Target, an SMI1/KNR4 family protein from an unclassified Gilliamella (possibly one domain of it): MLNKNKFFKCEKQLTNDNLTECENKLGIKIPSSLKQLYLTCNGGNIYQNVCIIDRFPYKFKISKFLAIKYNQAFKNDPDFLLEGIVLEHWNENKLPKTLLPFALDYGDGFLCINIDTGAIYQYIRFAWDTTLSKEQNFEKIVFIYLIHWENSWIV

Starting design, a 69-residue minibinder: SVEDDVQKVLKEAKKFKNFKEAEDYIIPMFSMIKSDLHDEPDFEGYKKYLKEQLPLVIAEVEKYIKENN

The two are predicted to dock like this:
Amino acid sequence: MLNKNKFFKCEKQLTNDNLTECENKLGIKIPSSLKQLYLTCNGGNIYQNVCIIDRFPYKFKISKFLAIKYNQAFKNDPDFLLEGIVLEHWNENKLPKTLLPFALDYGDGFLCINIDTGAIYQYIRFAWDTTLSKEQNFEKIVFIYLIHWENSWIV
Amino acid sequence: SVEDDVQKVLKEAKKFKNFKEAEDYIIPMFSMIKSDLHDEPDFEGYKKYLKEQLPLVIAEVEKYIKENN
Repeated sequence: MLNKNKFFKCEKQLTNDNLTECENKLGIKIPSSLKQLYLTCNGGNIYQNVCIIDRFPYKFKISKFLAIKYNQAFKNDPDFLLEGIVLEHWNENKLPKTLLPFALDYGDGFLCINIDTGAIYQYIRFAWDTTLSKEQNFEKIVFIYLIHWENSWIV
Repeated sequence: SVEDDVQKVLKEAKKFKNFKEAEDYIIPMFSMIKSDLHDEPDFEGYKKYLKEQLPLVIAEVEKYIKENN
């Protein structure tokens, strides 16, 4: 359901070895549902990019999926790759290490997968409050979107 | 207008009896407002306005809920 026809401007296609290299850099296993997506399309934009959350009327728009290893527009600068963005946020304690961001929304947030459960979260990072502890911020700005990965969870 | 959208969020958030629930409404709604304005010419101004308004709206709603519940 998330297939190649739903994406455009994807980066160079990944191999399983490329994904293993990414997992080694991050020190985690990427959930199989997300790996299958990336073997099909490495990042890019999505035509049907509106996500509806059960707390009606709330919805958000995906701007793009983060690419792994390759980003032609930025000459593979890690600052614009999934692995570089993830390591930056984890190393700065700006994101729980159980959450793996894989897409950006237009509200300057992340769409993340929990690497242990496969649940999908929205991370509203623009709401970070420097007067609060990291734990207080995580409770405040991390919102569950989907309990399980589904083929058609993006509208 | 962005000001009208923020005032609407403030008004709706005051209807919650529990501040955590109100905050869980406010933050995603601000993200949605910001997302809807991303392609506007003055997006940097809107982004600054929303960043400044967010803590003010949260604080006003917290005070209101505590005083009325």

The site on the target combines a hydrophobic patch (Tyr58, Ile124, Phe126, Phe143) with a more polar stretch around Lys61, Asp105, Tyr106 and Asp108, and the charged pair Glu139 and Lys140. The binder lays helix 2 across it, with help from the following loop and helix 3. Every structure and outcome here comes from computational prediction, and none is measured.

Entry for the p.Pro28Asp design. Predicted verdict: a severely impaired binder. Pro28, in helix 2, rests against the target's Tyr58, Ile124 and Phe143, and with aspartate the complex cannot be placed reliably. The likely cost is burying a carboxylate among hydrophobic side chains that suit proline's nonpolar ring. Pro28 stays.

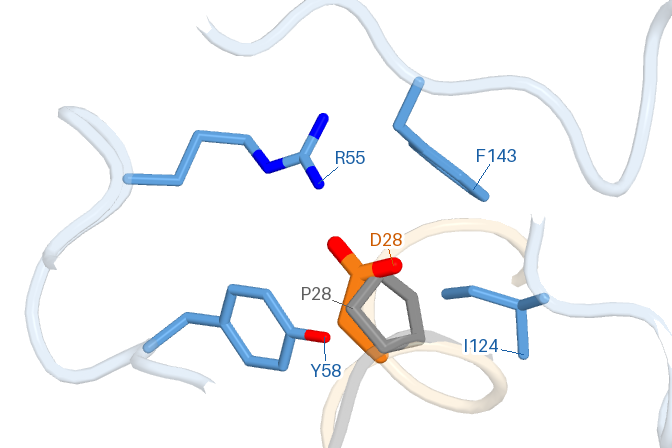
p.Pro28Asp laid onto the earlier pose near target Tyr58, Ile124 and Phe143, with the old side chain gray, the new one orange and target residues blue. The close-ups each come from a single predicted structure, whose polar contacts are dashed; a bond that most other predictions lack is treated as absent in the text.

Here is the call for p.Ser31Val: predicted binding is down. Ser31, in helix 2, touches the target's Ile124, and valine adds Tyr58 and Phe126. However, binder Lys34 loses target Phe126, binder Ser35 loses target Tyr106, and binder Asp36 loses its salt bridge to target Lys61. Despite small gains elsewhere, the branched side chain seems to unseat the end of the helix. Serine stays.

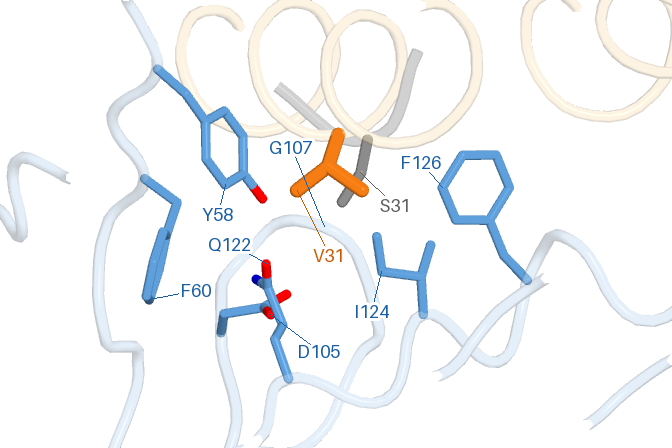
p.Ser31Val with target Tyr58, Ile124 and Phe126.

In this binder, p.Ser35Gln is predicted to boost binding. Serine at this helix 2 position reaches only the target's Tyr106. Glutamine also meets Phe60 and Asp105 and hydrogen-bonds to the backbone of Lys61, while binder Lys34 gains a bond to the backbone of target Gly107. A longer, neutral amide appears to fill a polar space that serine leaves open. This becomes the working design.

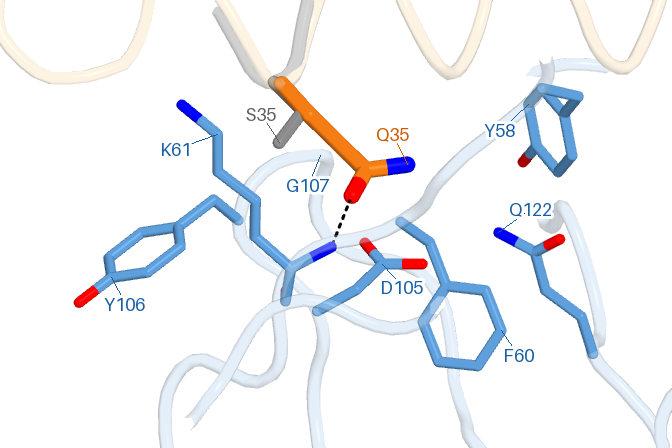
p.Ser35Gln with target Phe60, Lys61, Asp105 and Tyr106.

The binder bearing p.Ser31Val/p.Met32Glu/p.His38Asn/p.Lys51Leu is predicted to engage the target far less tightly than the working design does. No dependable complex emerges. Valine cannot keep the hydrogen bond that Ser31 now makes to target Tyr58, and glutamate puts a charge where Met32 leans on that ring. The edits also replace His38, against target Tyr106, and Lys51, which bonds to the backbone of target Phe126 and Trp128. The blame cannot be divided, and all are dropped.

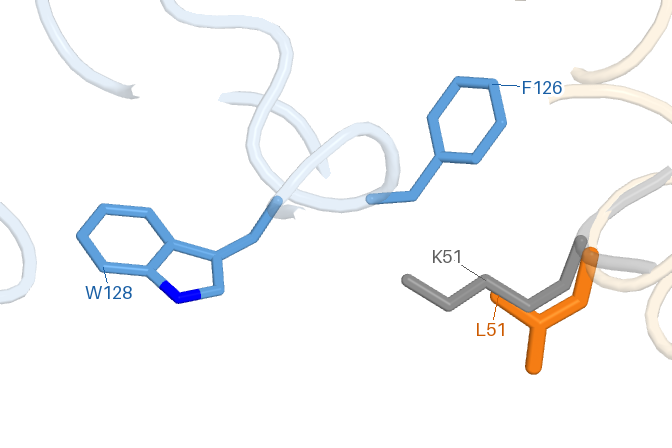
p.Lys51Leu laid onto the earlier pose near target Phe126 and Trp128.

Entry for p.Lys20Arg/p.Phe30Ala/p.Gln35Asn/p.His38Phe. Predicted verdict: greatly impaired, with no trustworthy arrangement of the chains. Binder Lys20 and Phe30 only graze the target's Glu139 and Phe126, respectively, whereas Gln35 and His38 both lie against its Tyr106. Disturbing that region could matter, as could removing a large ring from helix 2, but neither is isolated here. None is kept.

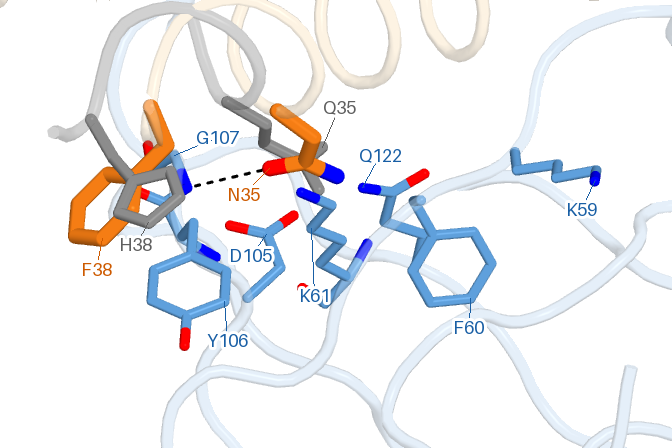
p.Gln35Asn and p.His38Phe with target Phe60, Lys61 and Tyr106.

Here is the call for p.Ser31Val alone, now alongside Gln35: predicted binding is sharply down. The complex no longer settles into a credible pose. Serine's hydrogen bond to target Tyr58 is unavailable to valine, and the drop in both backgrounds suggests that the spot beside target Ile124 has little room for branching. Ser31 is retained.

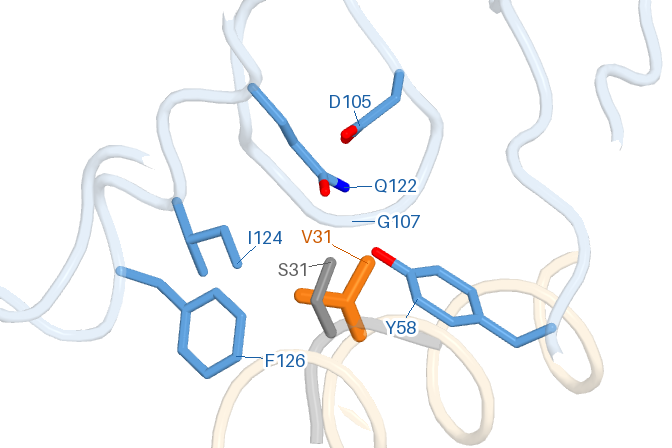
p.Ser31Val with target Tyr58, Gln122 and Ile124.

In this binder, p.Gln35Arg greatly reduces predicted binding. Glutamine fits among the target's Phe60, Asp105 and Tyr106, while arginine yields no reliable complex. Although Asp105 might seem a partner for it, arginine is probably too bulky, and it brings positive charge toward target Lys61. Gln35 stays.

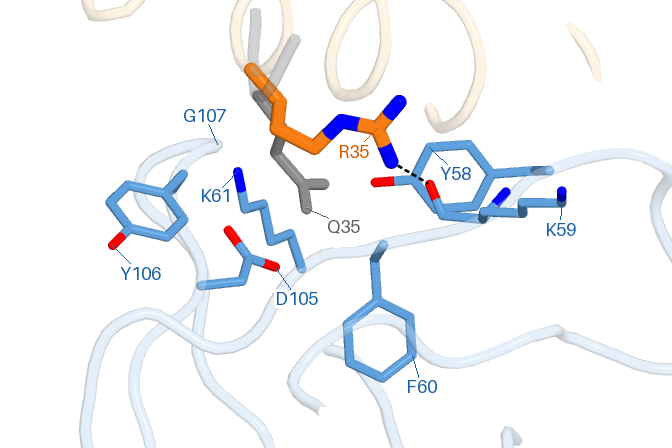
p.Gln35Arg with target Phe60, Lys61, Asp105 and Tyr106.

The binder bearing p.Gln35Asn is expected to hold the target less tightly than the working design does. Asparagine keeps target Phe60 and Tyr106 and bonds to the backbone of Lys61, Tyr106 and Gly107, but loses Asp105. The extra hydrogen bonds do not compensate. Taken with serine and arginine, this suggests that glutamine has the reach to fill the space without crowding it, and it remains.

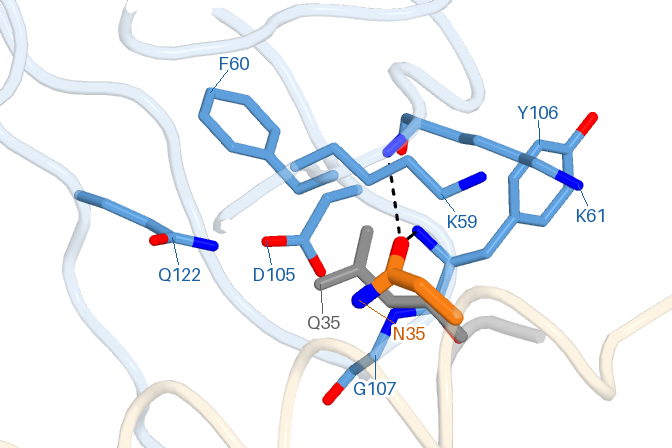
p.Gln35Asn with target Lys61, Asp105, Tyr106 and Gly107.

Entry for p.Phe16Gly. Predicted verdict: a much poorer binder, with its placement uncertain. Phe16 sits in the loop before helix 2 and has no persistent contact with the target, so the interface does not explain the result. Exchanging a large ring for flexible glycine may loosen the binder's own fold. The edit is discarded.

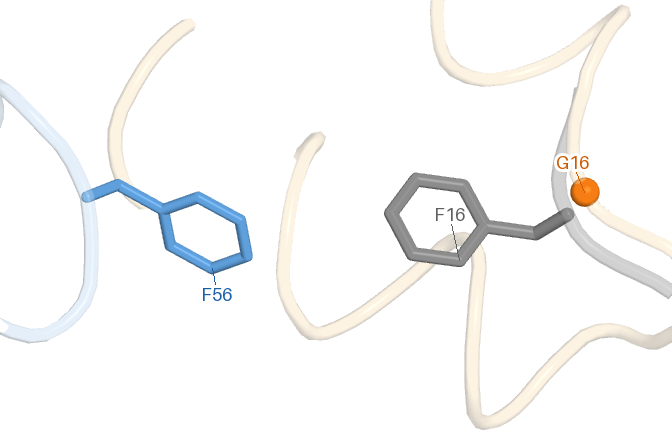
p.Phe16Gly laid onto the earlier pose, with target Phe56.

Here is the call for p.Lys20Asn/p.Asp24Gln/p.Asp36Ser/p.Leu54Lys: predicted binding is far down. No convincing complex forms. Serine gives up Asp36's salt bridge to target Lys61, and lysine puts a charge where Leu54 meets target Ala127. The other edits alter the binder's contacts with target Glu139 and Phe143. Any of these could contribute, and the working design stands.

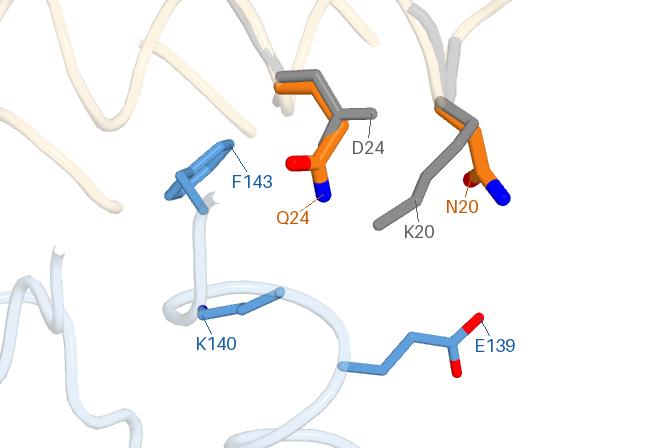
p.Asp24Gln and p.Lys20Asn laid onto the earlier pose near target Glu139, Lys140 and Phe143.

In this binder, p.Leu54Phe lowers predicted binding. Leu54, in helix 3, touches the target's Ala127. Phenylalanine reaches Phe126 too, but binder Lys34 loses its own contact with that ring. The larger side chain may simply trade one contact for another while fitting less comfortably. Leucine stays.

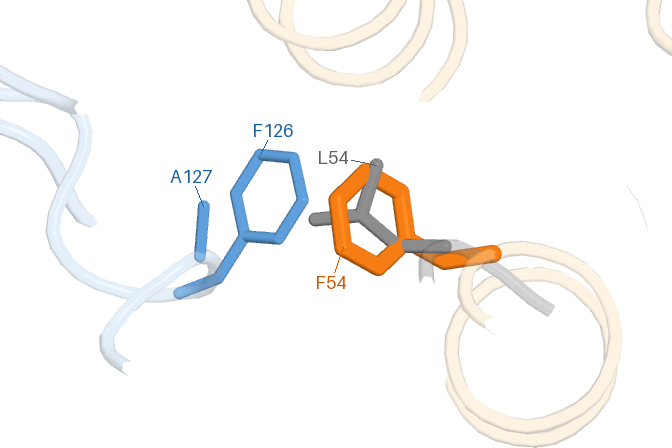
p.Leu54Phe with target Phe126 and Ala127.

The binder bearing p.Phe16Tyr/p.Ile27Met/p.Phe30Ala/p.Leu54Phe is modelled as engaging the target far more weakly than the working design. Its pose is unresolved. Ile27, in helix 2, nestles among the target's Ile124, Lys140 and Phe143, where flexible methionine may fit less well. Yet Phe54 is already unfavorable alone, and the edits at 16 and 30 could disturb the binder's fold, so no single cause stands out. All are set aside.

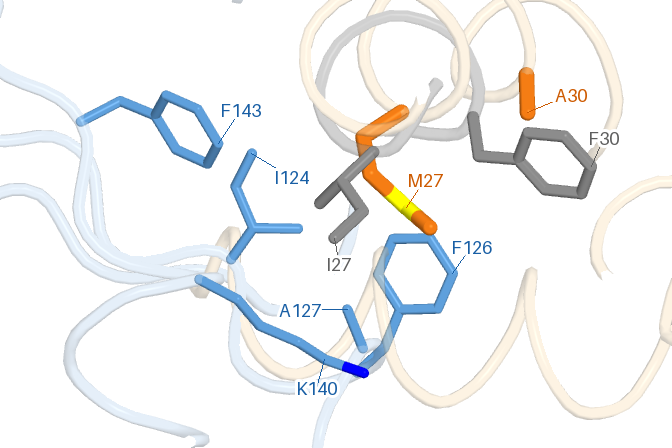
p.Ile27Met and p.Phe30Ala laid onto the earlier pose near target Ile124, Phe126 and Phe143.

Entry for p.Lys34Leu. Predicted verdict: an improved binder. Lys34, in helix 2, lies against the target's Gly107 and Phe126 and bonds to the Gly107 backbone. Leucine gives up the bond but keeps both neighbors, and binder Lys47 comes into contact with target Asp108. A nonpolar, helix-friendly side chain plausibly covers the Phe126 ring better than a charged one. The working design takes Leu34.

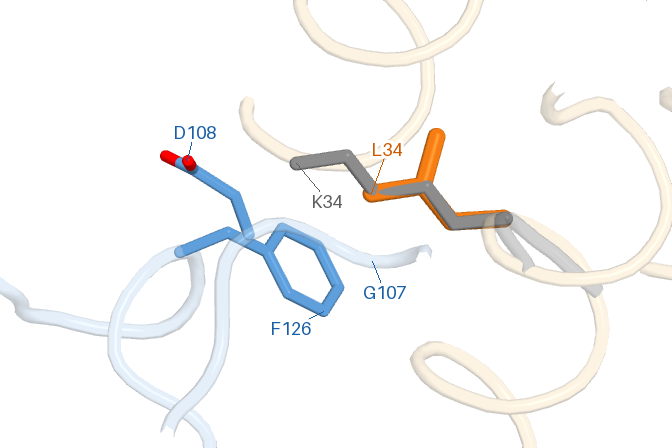
p.Lys34Leu with target Gly107, Asp108 and Phe126.

Here is the call for p.Glu23Arg: predicted binding is up. Glu23, early in helix 2, touches the target's Lys140. Arginine keeps that contact and adds a salt bridge to target Glu139, although binder Lys47 slips away from target Asp108. Its length and positive tip appear to suit this charged edge. Arg23 is carried forward.

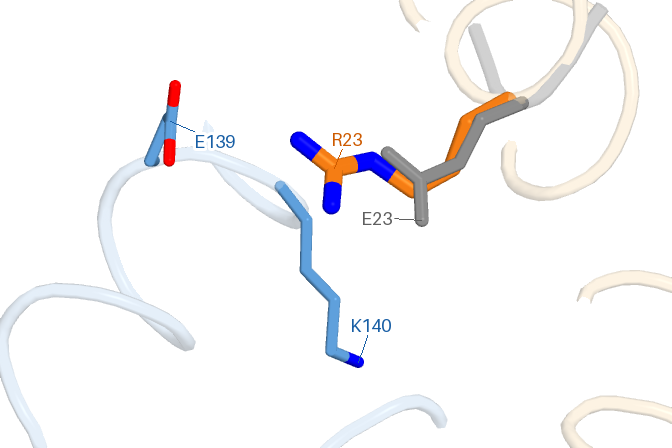
p.Glu23Arg with target Glu139 and Lys140.

In this binder, p.Val6Ile/p.Met32Gln/p.Pro55Glu/p.Val57Thr strengthens predicted binding. Gln32 keeps methionine's contact with target Tyr58 and hydrogen-bonds to the backbone of target Lys59. Glu55, in helix 3, makes a salt bridge to target Lys140 where proline had no lasting contact, though it also nears the like charge of target Asp129. Positions 6 and 57 stay off the interface. Binder Lys47 gains target Phe126 and binder Lys51 bonds to the backbone of target Trp128, while Arg23 loses its salt bridge. The new polar contacts may explain the gain, but the credit belongs to the set, which joins the working design.

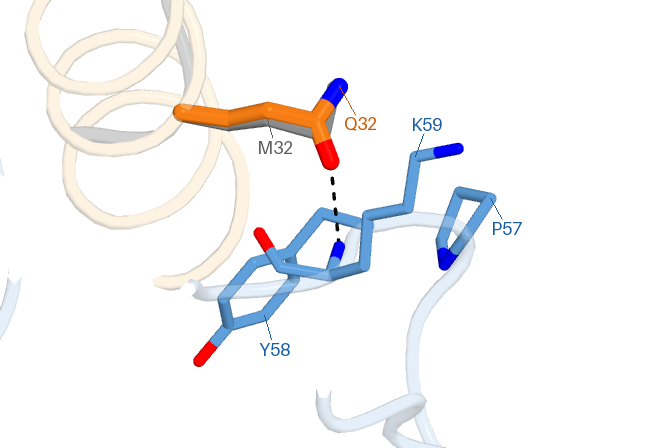
p.Met32Gln with target Pro57, Tyr58 and Lys59.

The binder bearing p.Asp24Ile is predicted to grip the target less tightly than the working design does. Both side chains touch target Phe143 from helix 2, so the added hydrophobicity brings no new partner. Binder Lys20 shifts into a salt bridge with target Glu139, but binder Arg23 loses target Lys140. The branched residue may nudge this end of the helix out of place. Asp24 stays.

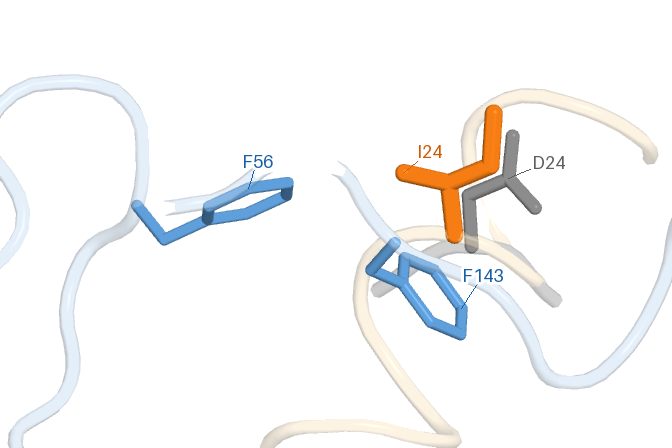
p.Asp24Ile with target Phe56 and Phe143.

Entry for p.Arg23Leu. Predicted verdict: an impaired binder. Arginine lies along the target's Lys140, which leucine only brushes, and a new contact between binder Lys51 and target Ala127 does not make up for it. Even without a steady salt bridge, arginine's reach and charge near target Glu139 seem useful. Arg23 stays.

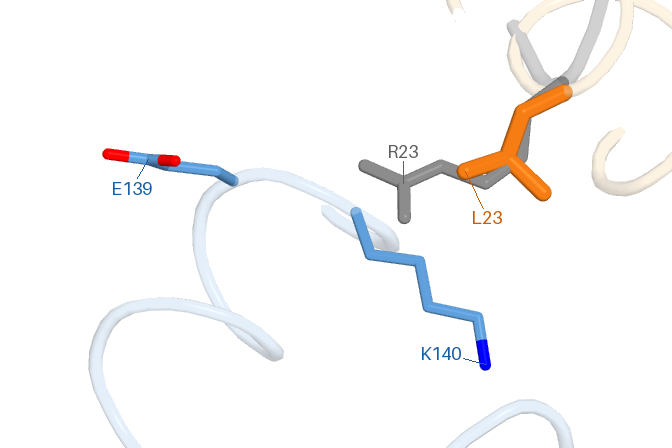
p.Arg23Leu with target Glu139 and Lys140.

Here is the call for p.Phe43Trp: predicted binding is essentially flat. Phe43, in helix 3, skims the target's Tyr106 and Gly107, while tryptophan settles against Gly107 and Asp108. Closer contact at this polar rim apparently adds little, and the edit is not adopted.

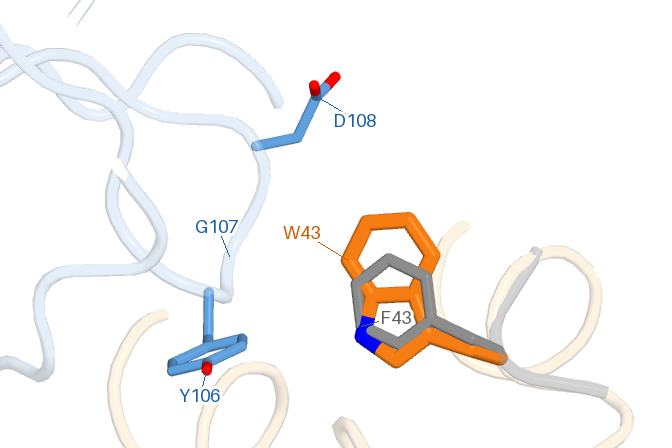
p.Phe43Trp with target Tyr106, Gly107 and Asp108.

The best design overall carries p.Val6Ile/p.Glu23Arg/p.Met32Gln/p.Lys34Leu/p.Ser35Gln/p.Pro55Glu/p.Val57Thr. It is predicted to bind far better than the starting design, and its interface is modelled with confidence.

Final sequence: SVEDDIQKVLKEAKKFKNFKEARDYIIPMFSQILQDLHDEPDFEGYKKYLKEQLELTIAEVEKYIKENN

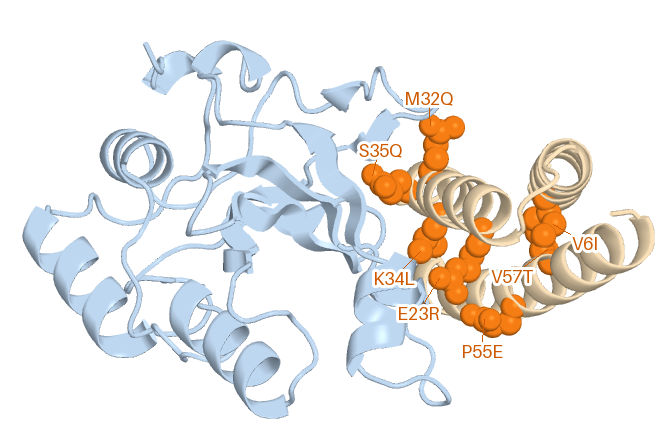
The whole final complex, with the target pale blue, the binder pale orange and side chains that differ from the start as orange spheres.

For this target, the predictions favor a helix with a nonpolar center and well-fitted polar flanks. Binder Ile27 and Pro28 cover the target's patch around Ile124 and Phe143, with a small serine beside them at 31. Leucines at binder positions 34 and 54 meet target Phe126. Position 35 does best with glutamine, which reaches the target's Lys61 backbone and Asp105, and position 23 with arginine, beside target Glu139 and Lys140. Binder Gln32 and Glu55 are supported only as part of a group. The salt bridges from binder Asp36 to target Lys61 and from binder Lys47 to target Asp108 appear in the final model but are not tested alone.

The predictions disfavor aspartate at 28, valine at 31, isoleucine at 24, leucine at 23, phenylalanine at 54, and either shortening Gln35 or replacing it with arginine. They also favor keeping binder Phe16, despite its lack of steady target contact. Added bulk or hydrogen bonds are no guarantee of better predicted binding here, especially when neighboring residues lose their hold.